Antibody Fv variants against a bacterial helix-turn-helix domain protein

The binder covers a patch of helix, loop and strand on a bacterial helix-turn-helix domain protein, where nonpolar side chains and glycines lie among acidic residues and arginines.

Target: MAGIRAARLDRSPRLQRVLELLSDGRWYSTLDIVIGAGVCAVNSCIAELRANGIPVVCRRVGRERFEYRIGSSDGRA

Starting Fv: VH: QVQLQESGPGLVKPSETLSLTCTVSGFSVKDNVLHWVRQAPGKGLEWLGVIAYNLNTYYNTPFTSRLTISVDTSKNQFSLKLSSVTAADTAVYYCARQHHLALDHWGQGTLVTVSS VL: EIVLTQSPDFQSVTPKEKVTITCRASQSVSDKLHWYQQKPDQSPKLLIKHASVLQSGIPSRFSGSGSGTDFTLTINSLEAEDAATYYCQQSSDYSRTFGQGTKLEIK

The predicted pose of the binder on its target:
Amino acid sequence: MAGIRAARLDRSPRLQRVLELLSDGRWYSTLDIVIGAGVCAVNSCIAELRANGIPVVCRRVGRERFEYRIGSSDGRA
Amino acid sequence: QVQLQESGPGLVKPSETLSLTCTVSGFSVKDNVLHWVRQAPGKGLEWLGVIAYNLNTYYNTPFTSRLTISVDTSKNQFSLKLSSVTAADTAVYYCARQHHLALDHWGQGTLVTVSS
Amino acid sequence: EIVLTQSPDFQSVTPKEKVTITCRASQSVSDKLHWYQQKPDQSPKLLIKHASVLQSGIPSRFSGSGSGTDFTLTINSLEAEDAATYYCQQSSDYSRTFGQGTKLEIK
């Protein structure tokens, strides 16, 4: 598969920081993730977490304003 | 154990630059989000600014022209510079660590007095 | 600019009483509101994060509630060591505004 290259979670400090921020299961905005996990491209980090099997969900809370959290394992099947 | 400690001169003359250093232990400045907060004597807490994980800084609006927050990862320190100080800048200055958006660890604070 | 207004500014209370402190935001901050305790001549200490989550090591007599614009900090049975000033803080935007504080003293 020559598509999206996703960093491995176990070898990516930036993905680990995003996962740690989201680990309490609460909703966090794009800005919260930029500041709190120190990442530039939040959409890319979320896509990479999903490629590593982390069930990140997204909701729209305003015009071009999005929030993210880790979803329930119930949503996997 | 997580600790933060502010240091710097306790007296600064008006119009000069206030310069403070926060030395941390138990965590790395490069792996954390750090804030400066101040408290004028007998007054409430006032947020000054933050240095984010990506080293971008965000400052409280009244301070954008006078405030600089920076890090020195080799010394595990971060710093505050506030230029053109007046008596209104007399305060206890705190550094603090952010965890899950809240400020979970604070330094002891250092009093800076602006007086001629 | 999000303004946080606390009530009351000051309260003198008897040990064992239930104490309620409120914080009202000028616009919604969802659950991004945190409470700090500051004892005389000490630095602030985080009590409650995200409106209602008790910080590790904080006694269970403290609790928080609310969402959006109206928030409450409750001390169920006040102890002498709880004499302090309490601050709410929002983290819904980068401005990180604090409330003006509520001072509790023991009678």

Every structure and binding outcome here comes from computation, not from experiment. H: and L: mark the binder's heavy and light chains, target residues have no prefix, and numbering is sequential along each chain.

1. H:V33→T changes a CDR-H1 valine that rests on I35 and G36. As long as it is included, the binder is predicted to underperform the reference, the best design so far and for now the starting Fv. No reliable pose emerges to show why.

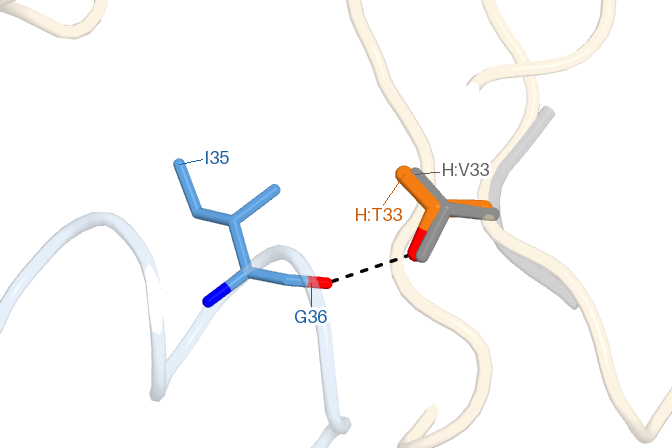
H:V33→T near I35 and G36, with the old side chain gray, the new one orange and target residues blue. The close-ups each come from a single predicted structure, whose polar contacts are dashed; only those that persist from model to model count as bonds in the text.

2. L:V53→W enlarges a CDR-L2 valine that only grazes R26. Were the binder to take it on, the expected result would be a loss of binding. The variant cannot be placed with confidence; tryptophan may be too bulky for this edge.

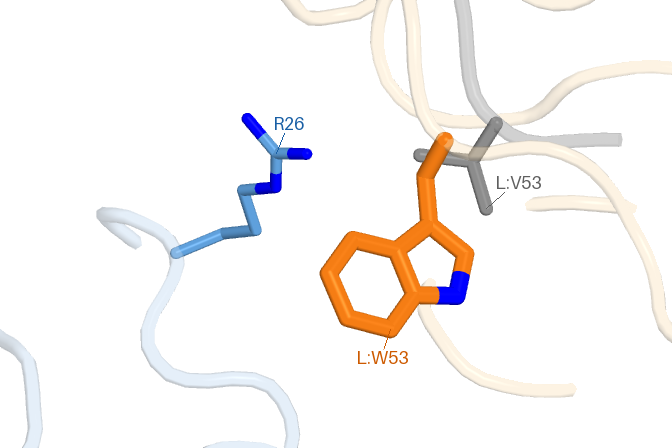
L:V53→W beside target R26.

3. L:S91→Y puts a ring on a CDR-L3 position that scarcely reaches D32. Should it be made, predicted recognition continues essentially unaltered. Tyrosine also hardly touches D32. L:K32 gains salt bridges to D32 and E67, perhaps offset by lost packing on Y28, I35 and G36. Serine stays.

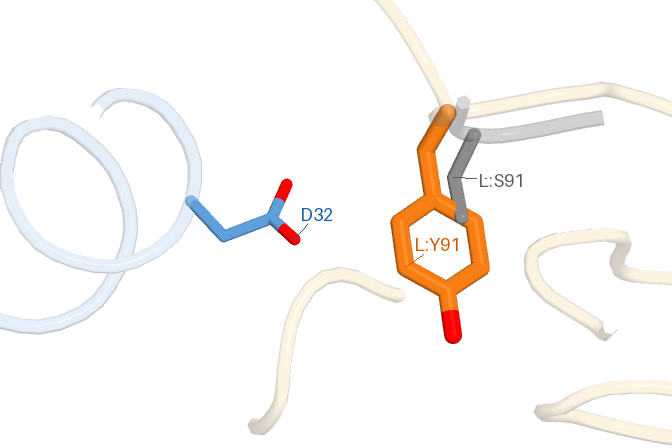
L:S91→Y beside target D32.

4. H:L101→F replaces the CDR-H3 leucine lying against Y28 and D32. After this mutation, the binder shows a computed loss in affinity. No dependable pose results, but a larger, rigid ring may fit poorly where the branched leucine sits.

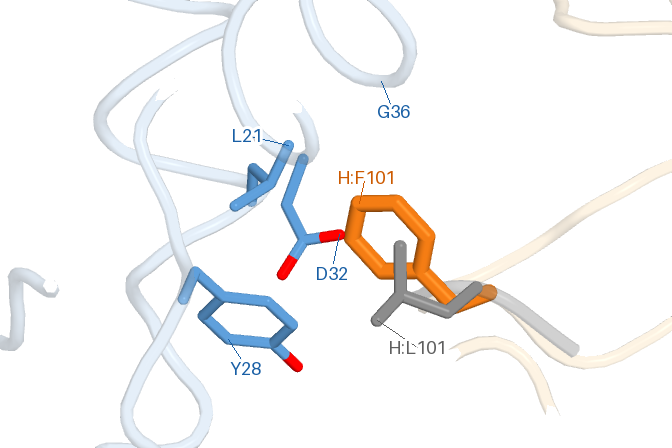
H:L101→F among target L21, Y28, D32 and G36.

5. H:Y58→L removes a CDR-H2 ring that leans on I35. If the binder undergoes it, the complex is predicted to form less readily. Its geometry is uncertain; leucine possibly lacks the reach and broad face needed to cover I35.

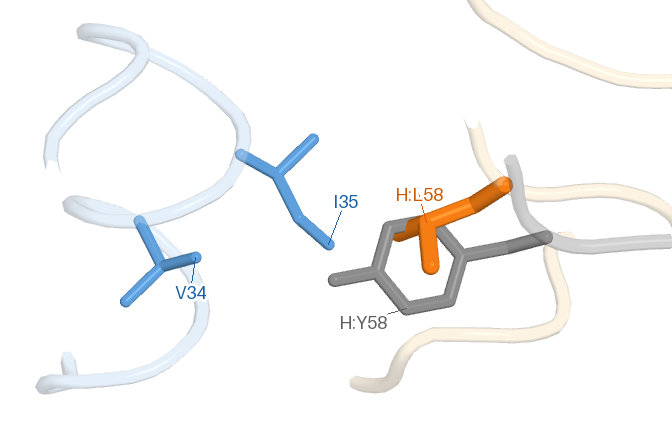
H:Y58→L near target V34 and I35.

6. L:D31→E lengthens a CDR-L1 acid salt-bridged to R26. With it included, the binder is expected to outbind the reference, and it becomes the new one. Glutamate pairs with R59, L:K32 bridges to D32 and E67, and L:S92 makes a backbone hydrogen bond to R65. The extra reach may let the light chain settle against these charged residues.

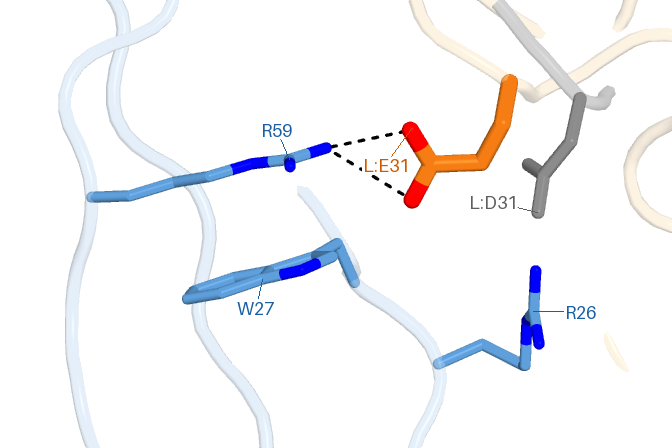
L:D31→E with target R26, W27 and R59.

7. H:V33→T, now alongside L:E31, replaces the valine touching I35 and G36. Were the binder to adopt it, modelled binding would weaken. Threonine packs against I35 and hydrogen-bonds to its backbone, but H:Y53 loses its own backbone bond to I35 and its A37 contact, and the L:S92 bond to R65 goes. The two heavy-chain residues may compete for I35.

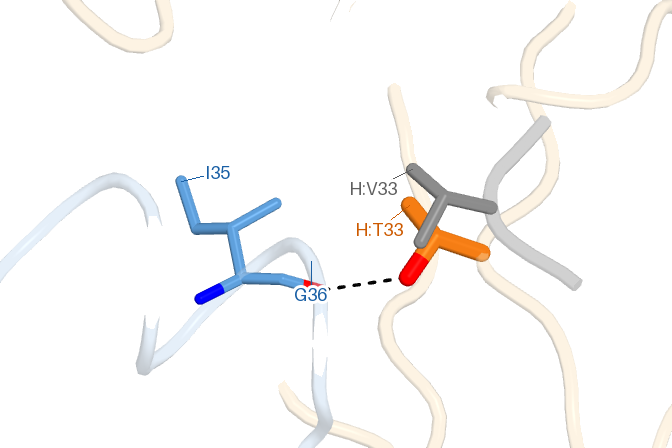
H:V33→T beside target I35 and G36.

8. L:S92→D adds a charge where CDR-L3 makes a backbone hydrogen bond to R65. Should it be made, predicted recognition improves, and the mutation is carried forward. Aspartate keeps that bond and adds a salt bridge to R65, apparently tolerating the like charge of nearby E67.

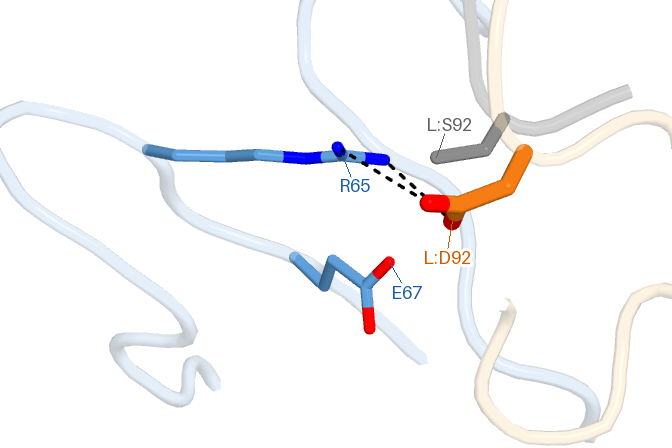
L:S92→D with target R65 and E67.

9. H:Y53→A trims a CDR-H2 tyrosine that covers R17, A37 and G38 and bonds to I35 backbone to backbone. After it, the binder shows a predicted gain in affinity and becomes the reference. Alanine keeps only R17, and L:D92 loses its backbone bond to R65. However, H:V50 now meets I35, while H:N54 hydrogen-bonds to the G38 backbone and H:H99 to E20. Less bulk probably lets the heavy chain reseat.

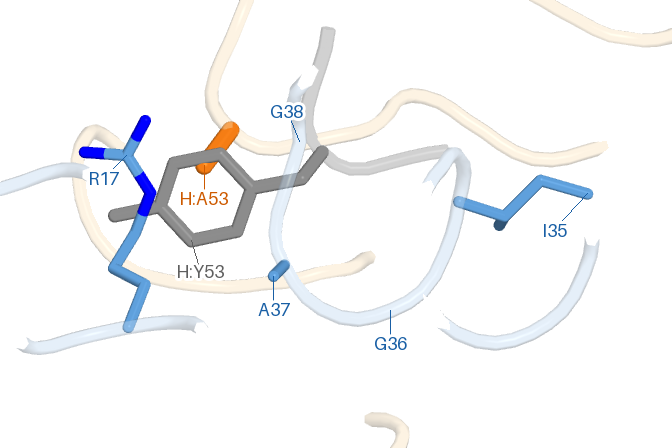
H:Y53→A with target R17 and I35 through G38.

10. H:A53→H returns a ring to this position, where alanine touches R17. If the binder undergoes it, the modelled complex forms less readily. Histidine restores the tyrosine's contacts, and the new ones from H:V50, H:N54 and H:H99 vanish. A ring here seems to gain contacts at its neighbours' expense.

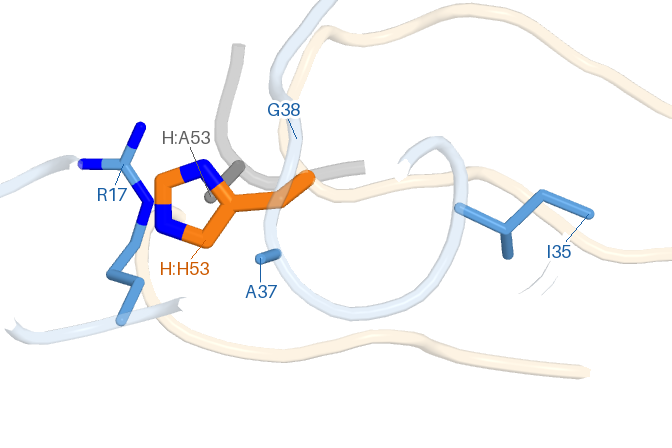
H:A53→H with target R17, I35, A37 and G38.

11. H:V33→T replaces the valine on I35 and G36 in a reference that now also carries L:D92 and H:A53. As long as it is included, the binder is predicted to outbind that reference, so it is kept. Threonine packs against I35 and hydrogen-bonds to the backbones of both I35 and G36, though H:N54 loses its bond to G38. Nearby H:A53 plausibly makes room for this, but its role is not separated from that of L:D92.

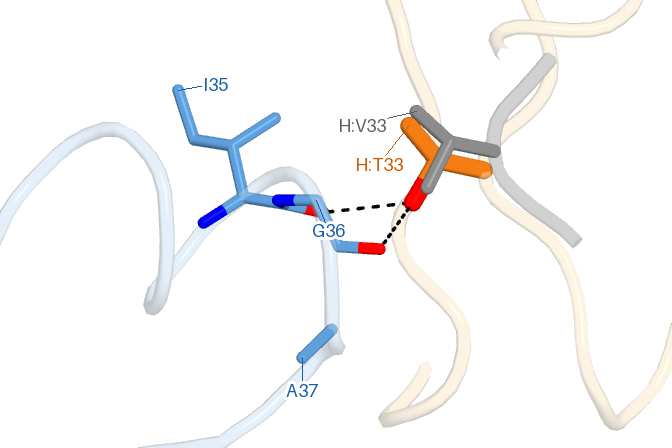
H:V33→T with target I35, G36 and A37.

12. L:K32→Y removes a CDR-L1 lysine that bridges to D32 and E67 while lying near the positive R65. Were the binder to take it on, the result would be a large predicted loss of binding. No credible pose is found, likely because neutral tyrosine cannot replace either salt bridge.

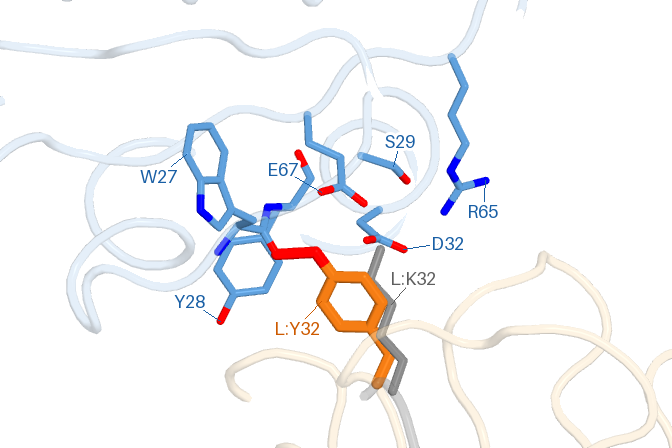
L:K32→Y with target residues including D32, R65 and E67.

13. H:H100→R alters a CDR-H3 histidine that hydrogen-bonds to the E20 and L21 backbones and rests on L21 and D24. Should it be made, computed recognition stays about level, and histidine remains. Arginine keeps those contacts, adding salt bridges to E20 and D24 and a hydrogen bond to S23. The cost of desolvating and ordering it may cancel their benefit.

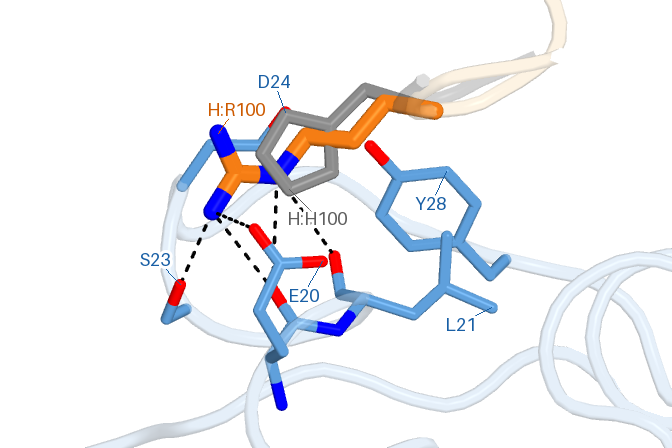
H:H100→R with target E20, L21, S23, D24 and Y28.

14. L:D92→N neutralises the aspartate paired with R65. After it, the binder shows near parity in predicted affinity with the reference, which stands. Asparagine makes no lasting target contact, suggesting that aspartate's earlier advantage over serine does not rest on the salt bridge alone.

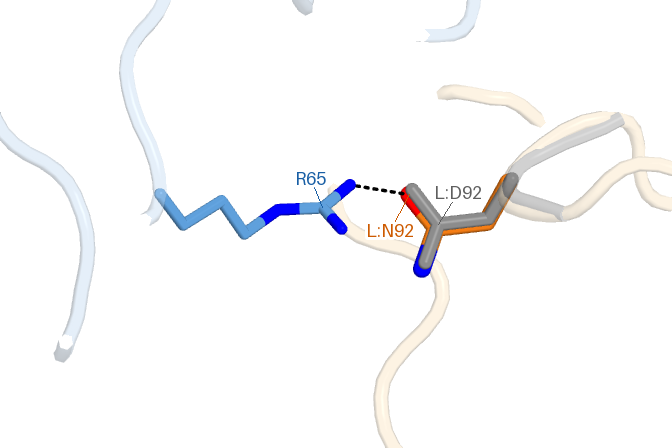
L:D92→N beside target R65.

15. L:H50→E places an acid where a CDR-L2 histidine lies against R26. If the binder undergoes it, the complex is expected to form about as readily, so histidine stays. Glutamate touches R26 without a salt bridge. H:H100 gains a hydrogen bond to Y28, while it and H:H99 lose theirs to E20, possibly an even trade.

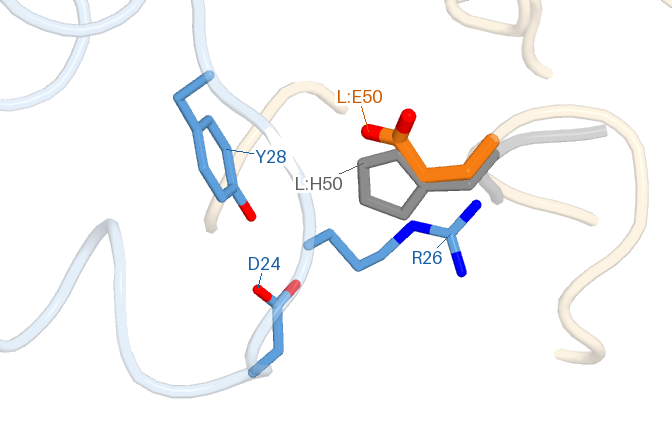
L:H50→E with target D24, R26 and Y28.

16. H:N54→L swaps a CDR-H2 asparagine resting on G38 for a nonpolar residue. With it included, the binder is predicted to underperform the reference. Leucine spreads over G38, V39 and C40, and H:D31 gains a salt bridge to R17. These added contacts do not explain the decline.

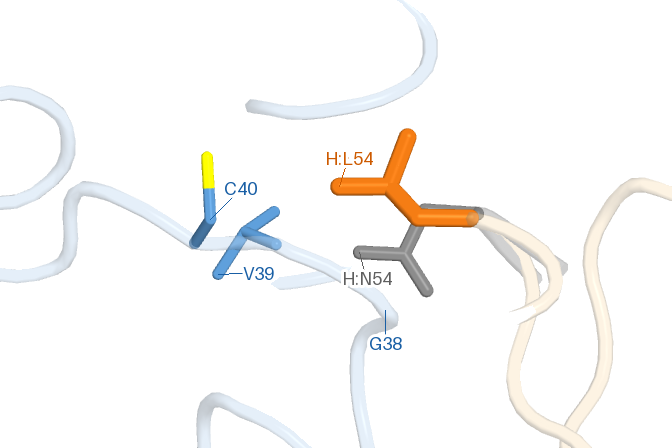
H:N54→L with target G38, V39 and C40.

17. H:D31→A removes a CDR-H1 acid that just brushes R17. Were the binder to adopt it, modelled binding would hardly change, and it is not kept. Alanine is equally peripheral. L:E31 loses the salt bridge it makes with R26 in the current reference, apparently at little cost.

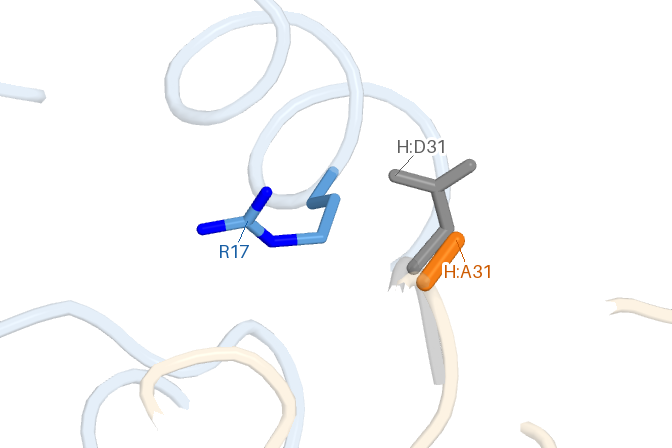
H:D31→A beside target R17.

18. L:S91→R puts a long, positive side chain in place of the serine at the fringe of D32. Should it be made, predicted recognition deteriorates sharply. Arginine bridges to D32 and H:L101 reaches L21, but the hydrogen bonds from H:T33 to G36 and H:H99 to E20 disappear. Accommodating the charge may shift the heavy chain out of position.

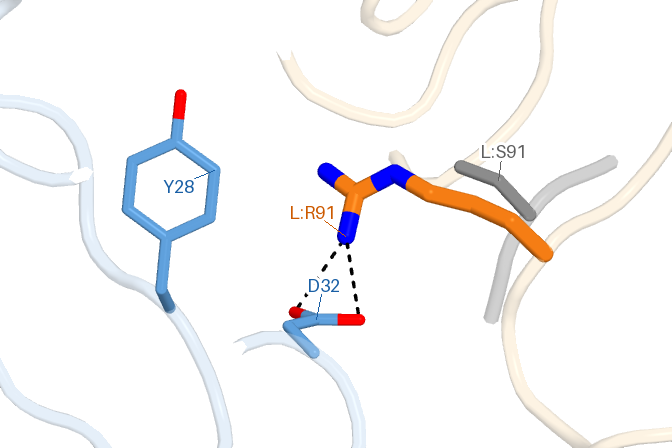
L:S91→R with target Y28 and D32.

The best design is variant 11, which carries L:D31→E + L:S92→D + H:Y53→A + H:V33→T. It is predicted to bind far better than the starting Fv, with a confidently modelled interface.

Final Fv: VH: QVQLQESGPGLVKPSETLSLTCTVSGFSVKDNTLHWVRQAPGKGLEWLGVIAANLNTYYNTPFTSRLTISVDTSKNQFSLKLSSVTAADTAVYYCARQHHLALDHWGQGTLVTVSS VL: EIVLTQSPDFQSVTPKEKVTITCRASQSVSEKLHWYQQKPDQSPKLLIKHASVLQSGIPSRFSGSGSGTDFTLTINSLEAEDAATYYCQQSDDYSRTFGQGTKLEIK

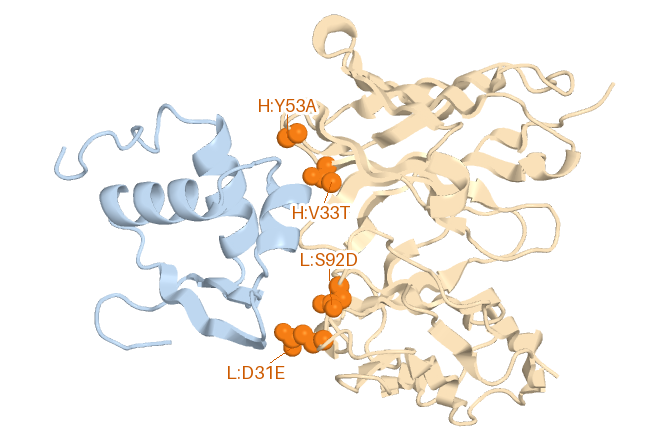
The final complex, with the target pale blue, the binder pale orange and side chains that differ from the start as orange spheres.

The predictions favor a heavy chain that surrounds I35 with H:T33, H:V50, H:A52 and the ring of H:Y58. They prefer a small residue at H:53, and threonine at H:33 helps only in the background containing H:A53 and L:D92. In CDR-H3, they favor leucine at H:101 against Y28 and D32, with hydrogen-bonding side chains at H:99 and H:100 facing E20 and L21. On the light chain, they favor lysine at L:32 to pair with D32 and E67, glutamate at L:31 within reach of R26 or R59, and aspartate or asparagine at L:92.

They weigh most heavily against tyrosine at L:32 and arginine at L:91, and also against rings at H:53, H:101 and L:53 and leucine at H:54 or H:58. An added salt bridge or wider packing does not by itself raise predicted affinity, so each side chain is best judged together with its effect on the rest of the interface.